Target, an Hpt domain-containing protein from Vibrio: MINVIELELYEPLLDEKVLKRLIKDTDIETVELAIDSYLKESMTRLERIHLAFGNNDIDTLELELHTLGNIALTFGNKRLARIVMDTENCLRIENNLEAQKRLRALPSVAQKSFNTLIQMRCNNFI

Starting nanobody, numbered sequentially along its chain: QLQLQESGPGLVKPSETLSLTCTVSGGSANISNSILGWIRQPPGKGLEWIGHINNLRSTFYEPSLENRVTISVDTSKNQFSLKLSSVTAADTAVYYCARINLEDSTAHRGQGTLVTVSS

Modelled complex:
Amino acid sequence: MINVIELELYEPLLDEKVLKRLIKDTDIETVELAIDSYLKESMTRLERIHLAFGNNDIDTLELELHTLGNIALTFGNKRLARIVMDTENCLRIENNLEAQKRLRALPSVAQKSFNTLIQMRCNNFI
Amino acid sequence: QLQLQESGPGLVKPSETLSLTCTVSGGSANISNSILGWIRQPPGKGLEWIGHINNLRSTFYEPSLENRVTISVDTSKNQFSLKLSSVTAADTAVYYCARINLEDSTAHRGQGTLVTVSS
């Protein structure tokens, strides 16, 4: 059984410890604003990924996936980070079948990931 | 010991442009792989997001400010800036710069600088 997507599903949608560290480094109000900025930017980035995938624009795909992976880790969306980083690696090694499989799954994982942050109001961290 | 320091005029006349610079120094001061942002706190109110510039140099601005705001980066100086044009008294606030360092997944906010818009 070679199902790398199943391994990616073991990562949590949200690691709350990461958010608590961001709050400790700054404050709750700053983190709430940063989350809103992350969600807005990431929704735009996902649209660029979708278009680049449809246009077979590999350079744009690699760049946008790399960036999404890094910032998703920063906000605790670890499953999203894992799937986009693995997708980027698949593209880099020219494993197009596994890259396409992950790119087709990406919208669902991203929506679930972003919903954890939307539903978790930063005010409830107290 | 990373530091973010806001600098610029504390007093700006109505209709003019508010201009602030944030200088990043110390530890992981290389800002090329960072999300760099500006927020403000008007007197008696909570924090308000102004905008940010990402590591790919795309900008995202608060819609109500979008036509008046410019955020820019000078990576050679480890600086980024805010320009807010056509200011009014409503733009009086403490302005903070902030950074998310994508290299180590850390966040920092400056101490803030008061800008007063007054005749």
């Amino acid at each position: 059984m070679i199902n790398v997507i199943e391994l990616e599903l073991y990562e949590p949608l949200l690691d709350e410890k990461v958010l608590k560290r961001l709050i400790k480094d700054t404050d709750i109000e700053t983190v709430e604003l940063a989350i809103d900025s992350y969600l807005k930017e990431s929704m735009t980035r996902l649209e660029r990924i979708h278009l680049a995938f449809g246009n077979n624009d590999i350079d744009t795909l690699e760049l946008e996936l790399h960036t999404l992976g890094n910032i998703a880790l920063t906000f605790g969306n670890k499953r999203l980070a894992r799937i986009v980083m693995d997708t980027e690696n698949c593209l880099r090694i020219e494993n197009n079948l596994e890259a396409q499989k992950r790119l087709r799954a990406l919208p669902s994982v991203a929506q679930k990931s972003f919903n954890t942050l939307i539903q978790m109001r930063c005010n409830n961290f107290i | 010991q990373l530091q973010l320091q806001e600098s610029g005029p504390g007093l700006v006349k109505p209709s003019e442009t508010l201009s602030l610079t944030c200088t990043v120094s110390g530890g992981s001061a290389n800002i090329s792989n960072s999300i760099l942002g500006w927020i403000r706190q008007p007197p008696g109110k909570g924090l308000e997001w102004i905008g940010h510039i990402n590591n790919l140099r795309s900008t995202f601005y608060e819609p109500s400010l979008e036509n008046r705001v410019t955020i820019s980066v000078d990576t050679s100086k480890n600086q980024f800036s805010l320009k807010l044009s056509s200011v009014t008294a409503a733009d009086t606030a403490v302005y903070y710069c902030a950074r998310i360092n994508l290299e180590d997944s850390t966040a920092h906010r400056g101490q803030g600088t008061l800008v007063t818009v007054s005749s």

All structures and binding outcomes here were computed rather than measured.

The first mutant carried I100T in CDR3, where the isoleucine had rested against target T74 and F75. For predicted binding, the substitution was very harmful. No reliable pose emerged, and the starting nanobody remained the working design. The smaller, more polar threonine probably could not replace the hydrophobic contact with F75.

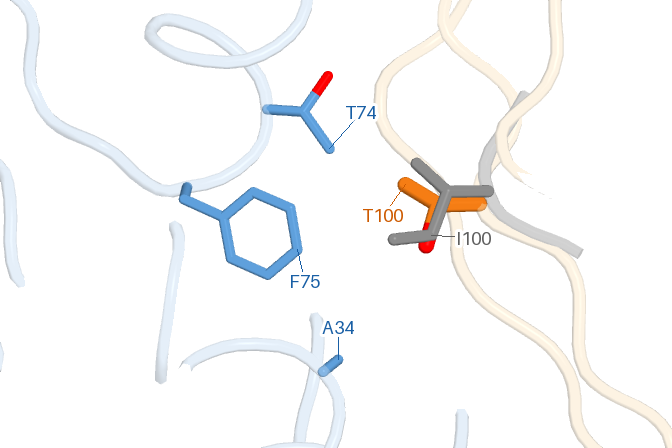
I100T beside target A34, T74 and F75, with the old side chain gray, the new one orange and target residues blue. Only one of the repeated predictions is pictured each time, with dashes for its possible hydrogen bonds; some don't hold up in repeat predictions, and the text doesn't count them.

L102M altered a CDR3 leucine that lay against target N70 and I71. The change greatly increased the nanobody's predicted affinity and was carried forward. M102 kept only the N70 contact, while binder W49 reached target A34, and binder S58 and S105 formed hydrogen bonds to target R45 and the T74 backbone, respectively. Binder I35, L56 and I100 lost some packing. Replacing a branched side chain with a flexible one may have let the whole interface settle differently.

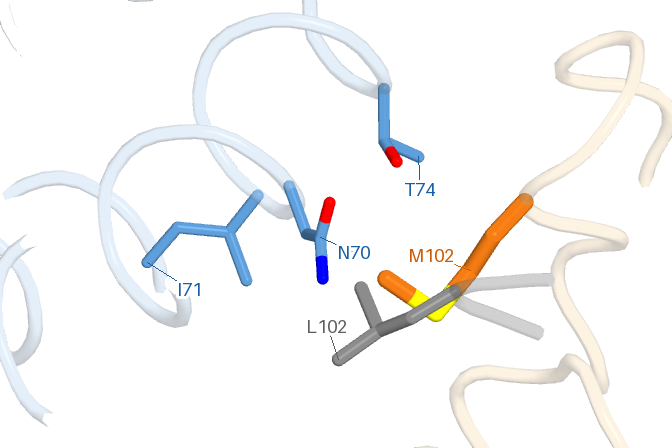
L102M with target N70, I71 and T74.

A107K replaced a CDR3 alanine whose backbone hydrogen-bonded to target D25. With lysine introduced, the modelled complex was far weaker, and the mutant was dropped. It could not be placed with confidence, but a long, charged side chain plausibly fitted poorly near the target's hydrophobic L22 and V31.

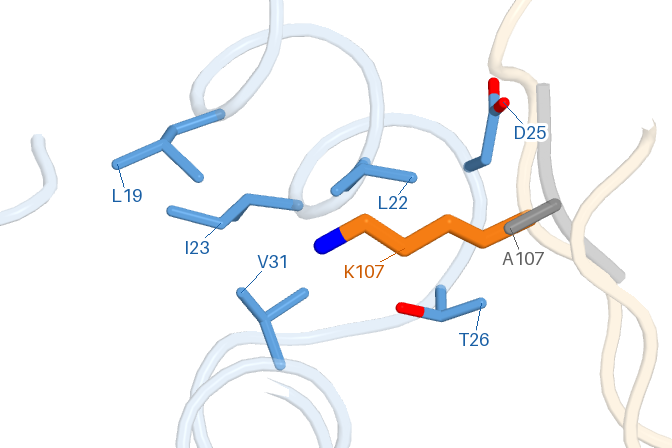
A107K laid onto the working design's pose, among target L19, L22, I23, D25, T26 and V31.

F60Y added a hydroxyl to a CDR2 ring that leaned on target K40 and E41. The predicted change in binding was a decrease, so phenylalanine stayed. Tyrosine touched the same residues, and the contacts did not explain the loss.

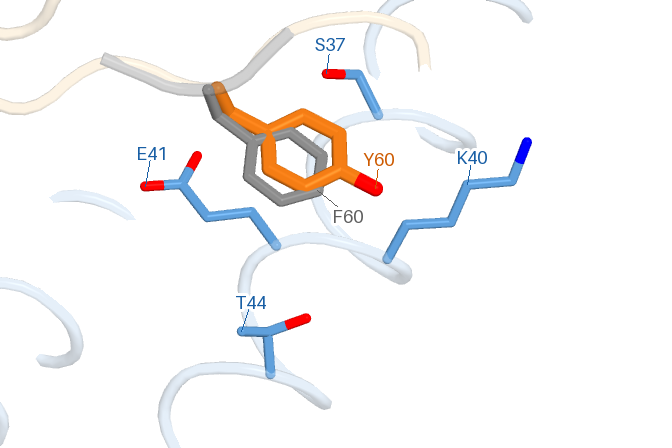
F60Y beside target S37, K40, E41 and T44.

L56D put a negative charge in CDR2, where leucine had only grazed target H66 and T67. The substitution was highly beneficial for predicted binding and joined the working design. D56 formed a salt bridge with target R45 and a hydrogen bond to T67. A carboxylate probably suited this polar patch better than a loosely placed hydrocarbon.

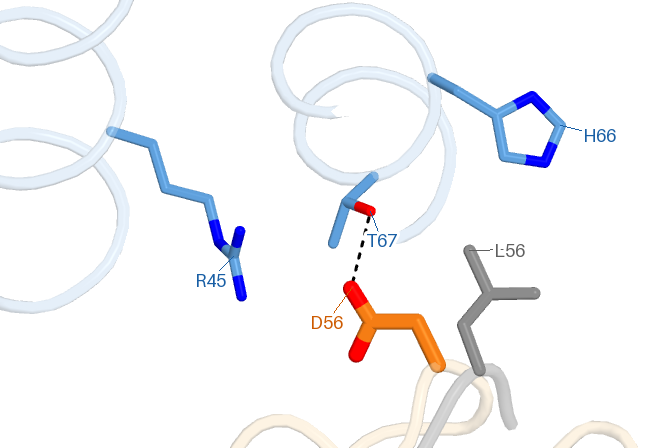
L56D with target R45, H66 and T67.

I35T changed a CDR1 isoleucine in light contact with target I71, T74 and F75. It lowered the nanobody's computed affinity and was not kept. T35 had no lasting contact with the target. Binder D56 lost its salt bridge, and binder F60 traded target T44 and R45 for K40. The isoleucine may have helped seat the nanobody despite touching the target so lightly.

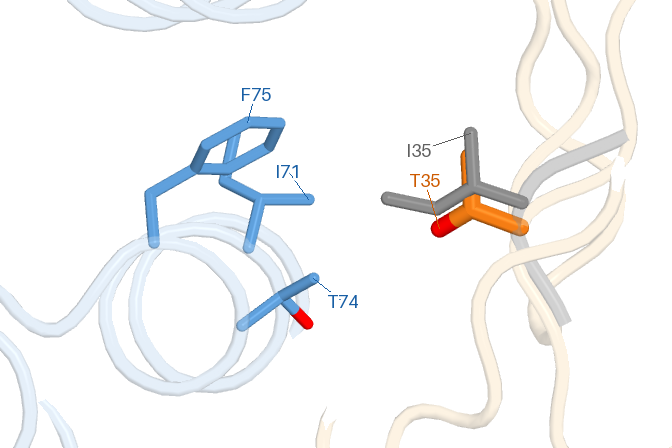
I35T near target I71, T74 and F75.

F60R replaced the CDR2 ring, which by then lay across target E41, T44 and R45. With arginine in place, the predicted complex was about as tight as before, and the working design stood. R60 hydrogen-bonded to target S37 and lay against K40 and E41, while the salt bridge from binder D56 disappeared. Repulsion from the positive charge of K40 may have offset the new hydrogen bond.

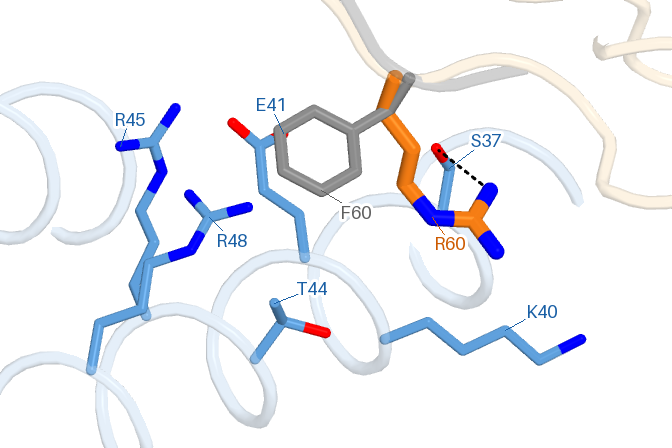
F60R among target S37, K40, E41, T44, R45 and R48.

N55P/T106V/A107M changed CDR2 and CDR3 together. Binder N55 had brushed target N70, T106 had brushed target R21 and D25, and A107 had bonded to D25 through its backbone. The computed effect on binding was an increase, and all three substitutions were carried forward.

P55 made no persistent contact, V106 rested on target D25, and M107 nestled among target L22, T26, T30, V31 and A34. Binder S105 gained packing and a backbone-to-backbone hydrogen bond with target L22, and binder M102 reached target T74, although the D56 salt bridge was lost. Filling the largely nonpolar patch around M107 was a plausible source of the gain, but no substitution was tested alone.

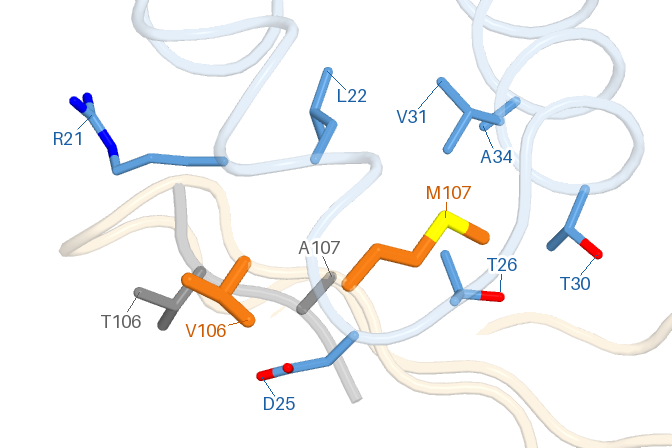
T106V and A107M with target R21, L22, D25, T26, T30, V31 and A34.

D104N removed the charge from a CDR3 residue whose backbone hydrogen-bonded to target R21. It was inconsequential for predicted binding and was not adopted. N104 kept that bond, though binder I100 lost touch with target L22. Because the bond used the main chain, the side chain's charge probably mattered little.

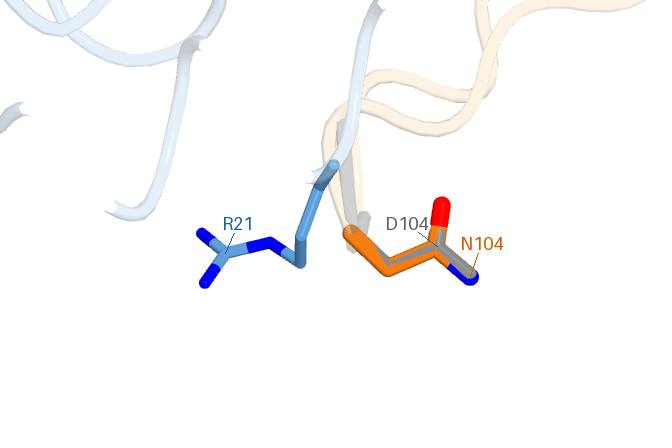
D104N beside target R21.

F60N put a small amide in place of the ring covering target E41, T44 and R45. The change left the nanobody's expected affinity about the same, and F60 was retained. N60 touched only E41. Together with the arginine result, this suggested that an aromatic ring was not essential here.

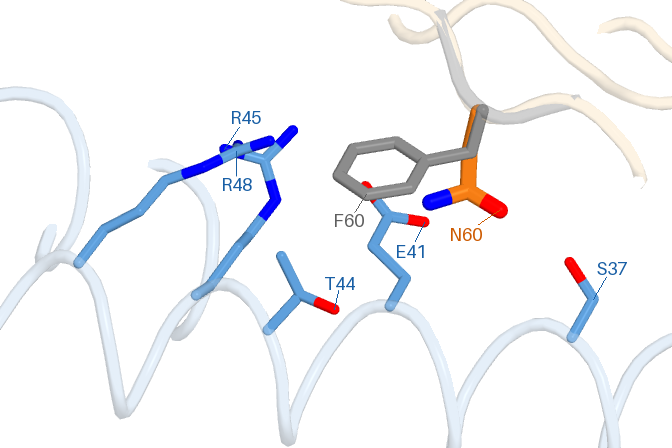
F60N with target S37, E41, T44, R45 and R48.

H52T/F60H/V106D altered two CDR2 positions and one in CDR3. H52 had hydrogen-bonded to target S37 and E41, F60 had covered target E41, T44 and R45, and V106 had sat against target D25. When these substitutions were introduced, the predicted complex was much weaker, and the mutant was discarded. No dependable pose was obtained. Threonine may have been too short to make the histidine's bonds, or D106 may have been repelled by D25, but the loss could not be assigned to any one substitution.

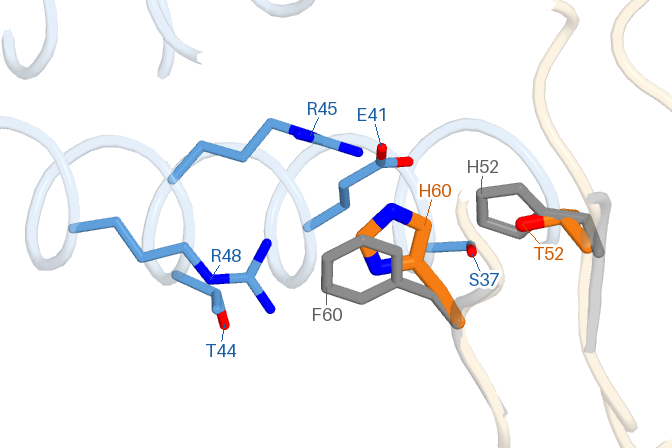
H52T and F60H laid onto the working design's pose, near target S37, E41, T44, R45 and R48.

M102A trimmed the CDR3 methionine that spanned target N70, I71 and T74. The predicted change in binding was negligible, and methionine stayed. A102 only skimmed T74, but binder I35 and D56 gained packing against target T74 and T67, respectively, and the backbone of binder T59 bonded to target R45. These contacts may have compensated. The earlier gain from L102M may also have owed more to removing leucine than to adding methionine.

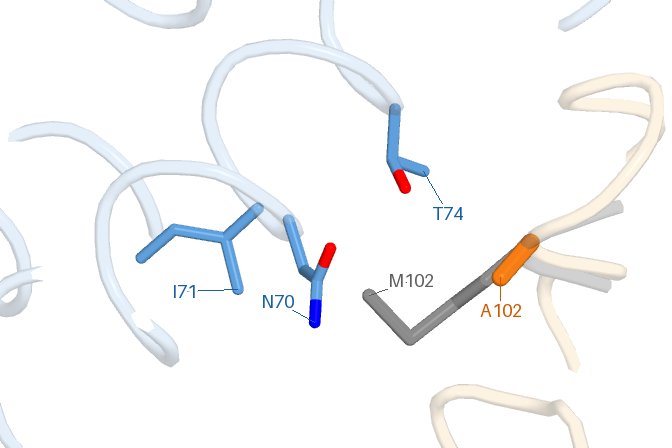
M102A with target N70, I71 and T74.

M107V shortened the CDR3 side chain lodged among target L22, T26, T30, V31 and A34. For modelled binding it made little difference, and it was not carried forward. V107 retained only L22 and T26. Binder I100 and S105 lost their packing against target L22, as did binder M102 against target T74. A smaller hydrophobic residue apparently covered enough of this patch.

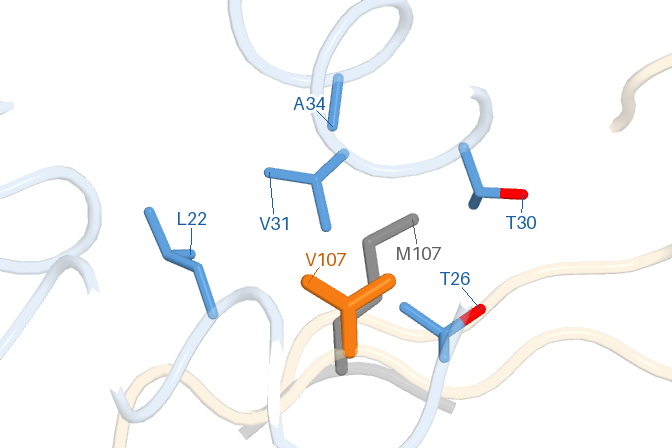
M107V among target L22, T26, T30, V31 and A34.

M102L/V106T/M107A returned three CDR3 positions to their starting residues. M102 had contacted target N70, I71 and T74, V106 had touched target D25, and M107 had filled the patch around target L22 and V31. The combination sharply decreased the nanobody's predicted affinity and was set aside.

L102 touched only T74, T106 grazed target R21 and D25, and A107 regained its backbone bond to D25. Binder I100 exchanged target L22 for T74, and binder D104 and S105 lost their backbone bonds to target R21 and L22. Since shortening either methionine alone had been tolerated, the loss may have reflected the return of leucine, the loosening of CDR3 around positions 106 and 107, or both.

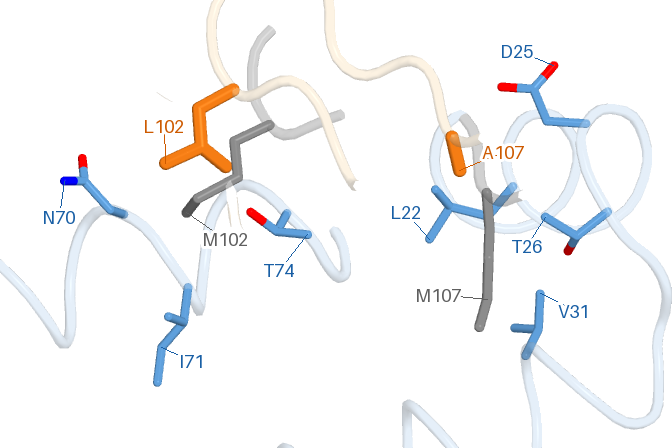
M102L and M107A with target L22, D25, T26, V31, N70, I71 and T74.

S28G/A29S/E103R changed two CDR1 residues and reversed a CDR3 charge, all at positions without stable target contacts. With these substitutions, the computed complex was neither appreciably tighter nor weaker, and the working design was unchanged. The new residues did not engage the target either, which probably explained the tolerance.

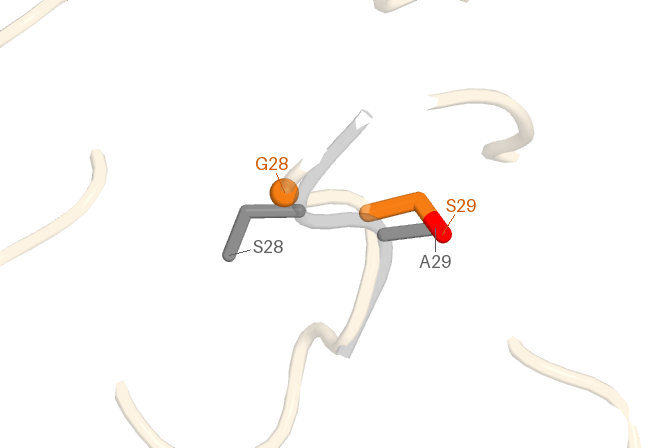
S28G and A29S, with no target residue close enough to be drawn.

The best design overall carried N55P/L56D/L102M/T106V/A107M. Its interface was modelled with confidence, and it was predicted to bind far better than the starting nanobody.

Its sequence was: QLQLQESGPGLVKPSETLSLTCTVSGGSANISNSILGWIRQPPGKGLEWIGHINPDRSTFYEPSLENRVTISVDTSKNQFSLKLSSVTAADTAVYYCARINMEDSVMHRGQGTLVTVSS

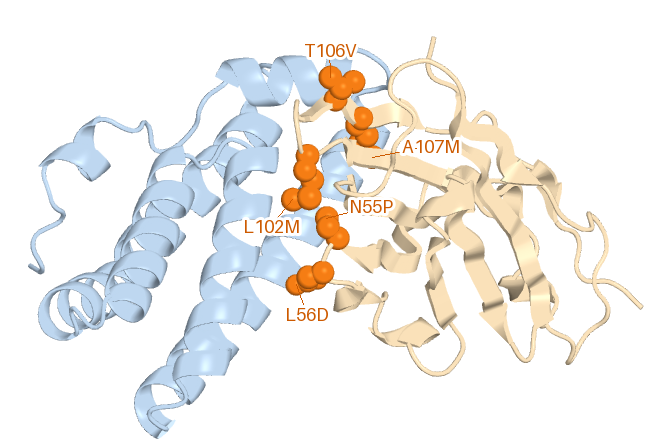
The whole final complex, with the target pale blue, the nanobody pale orange and side chains that differ from the start as orange spheres.

Against this target, the predictions favored a CDR3 with well-placed hydrophobic side chains: isoleucine at 100 against target L22 and F75, and methionine or valine at 107 against target L22 and T26. Beside them, binder V106 rested on target D25, and the backbone of positions 104 and 105 bonded to target R21 and L22. At 102, methionine was preferred to leucine, and alanine later served about as well.

In CDR2 they favored polar partners for the target's polar residues, most clearly aspartate at 56, whose hydrogen bond to target T67 outlasted its salt bridge. Binder H52, N54 and S58 supplied further hydrogen bonds to the surface formed by target S37, E41 and R45. In the framework, I39, L47 and W49 covered target L33, and R109 paired with target D27. None of these further contact residues was varied alone.

Binder position 60 accepted phenylalanine, arginine or asparagine, and positions 28, 29, 103 and 104 tolerated the substitutions tried. The predictions argued against threonine at 35 or 100, lysine at 107, tyrosine at 60, the H52T/F60H/V106D combination, and restoring the starting residues at 102, 106 and 107 together.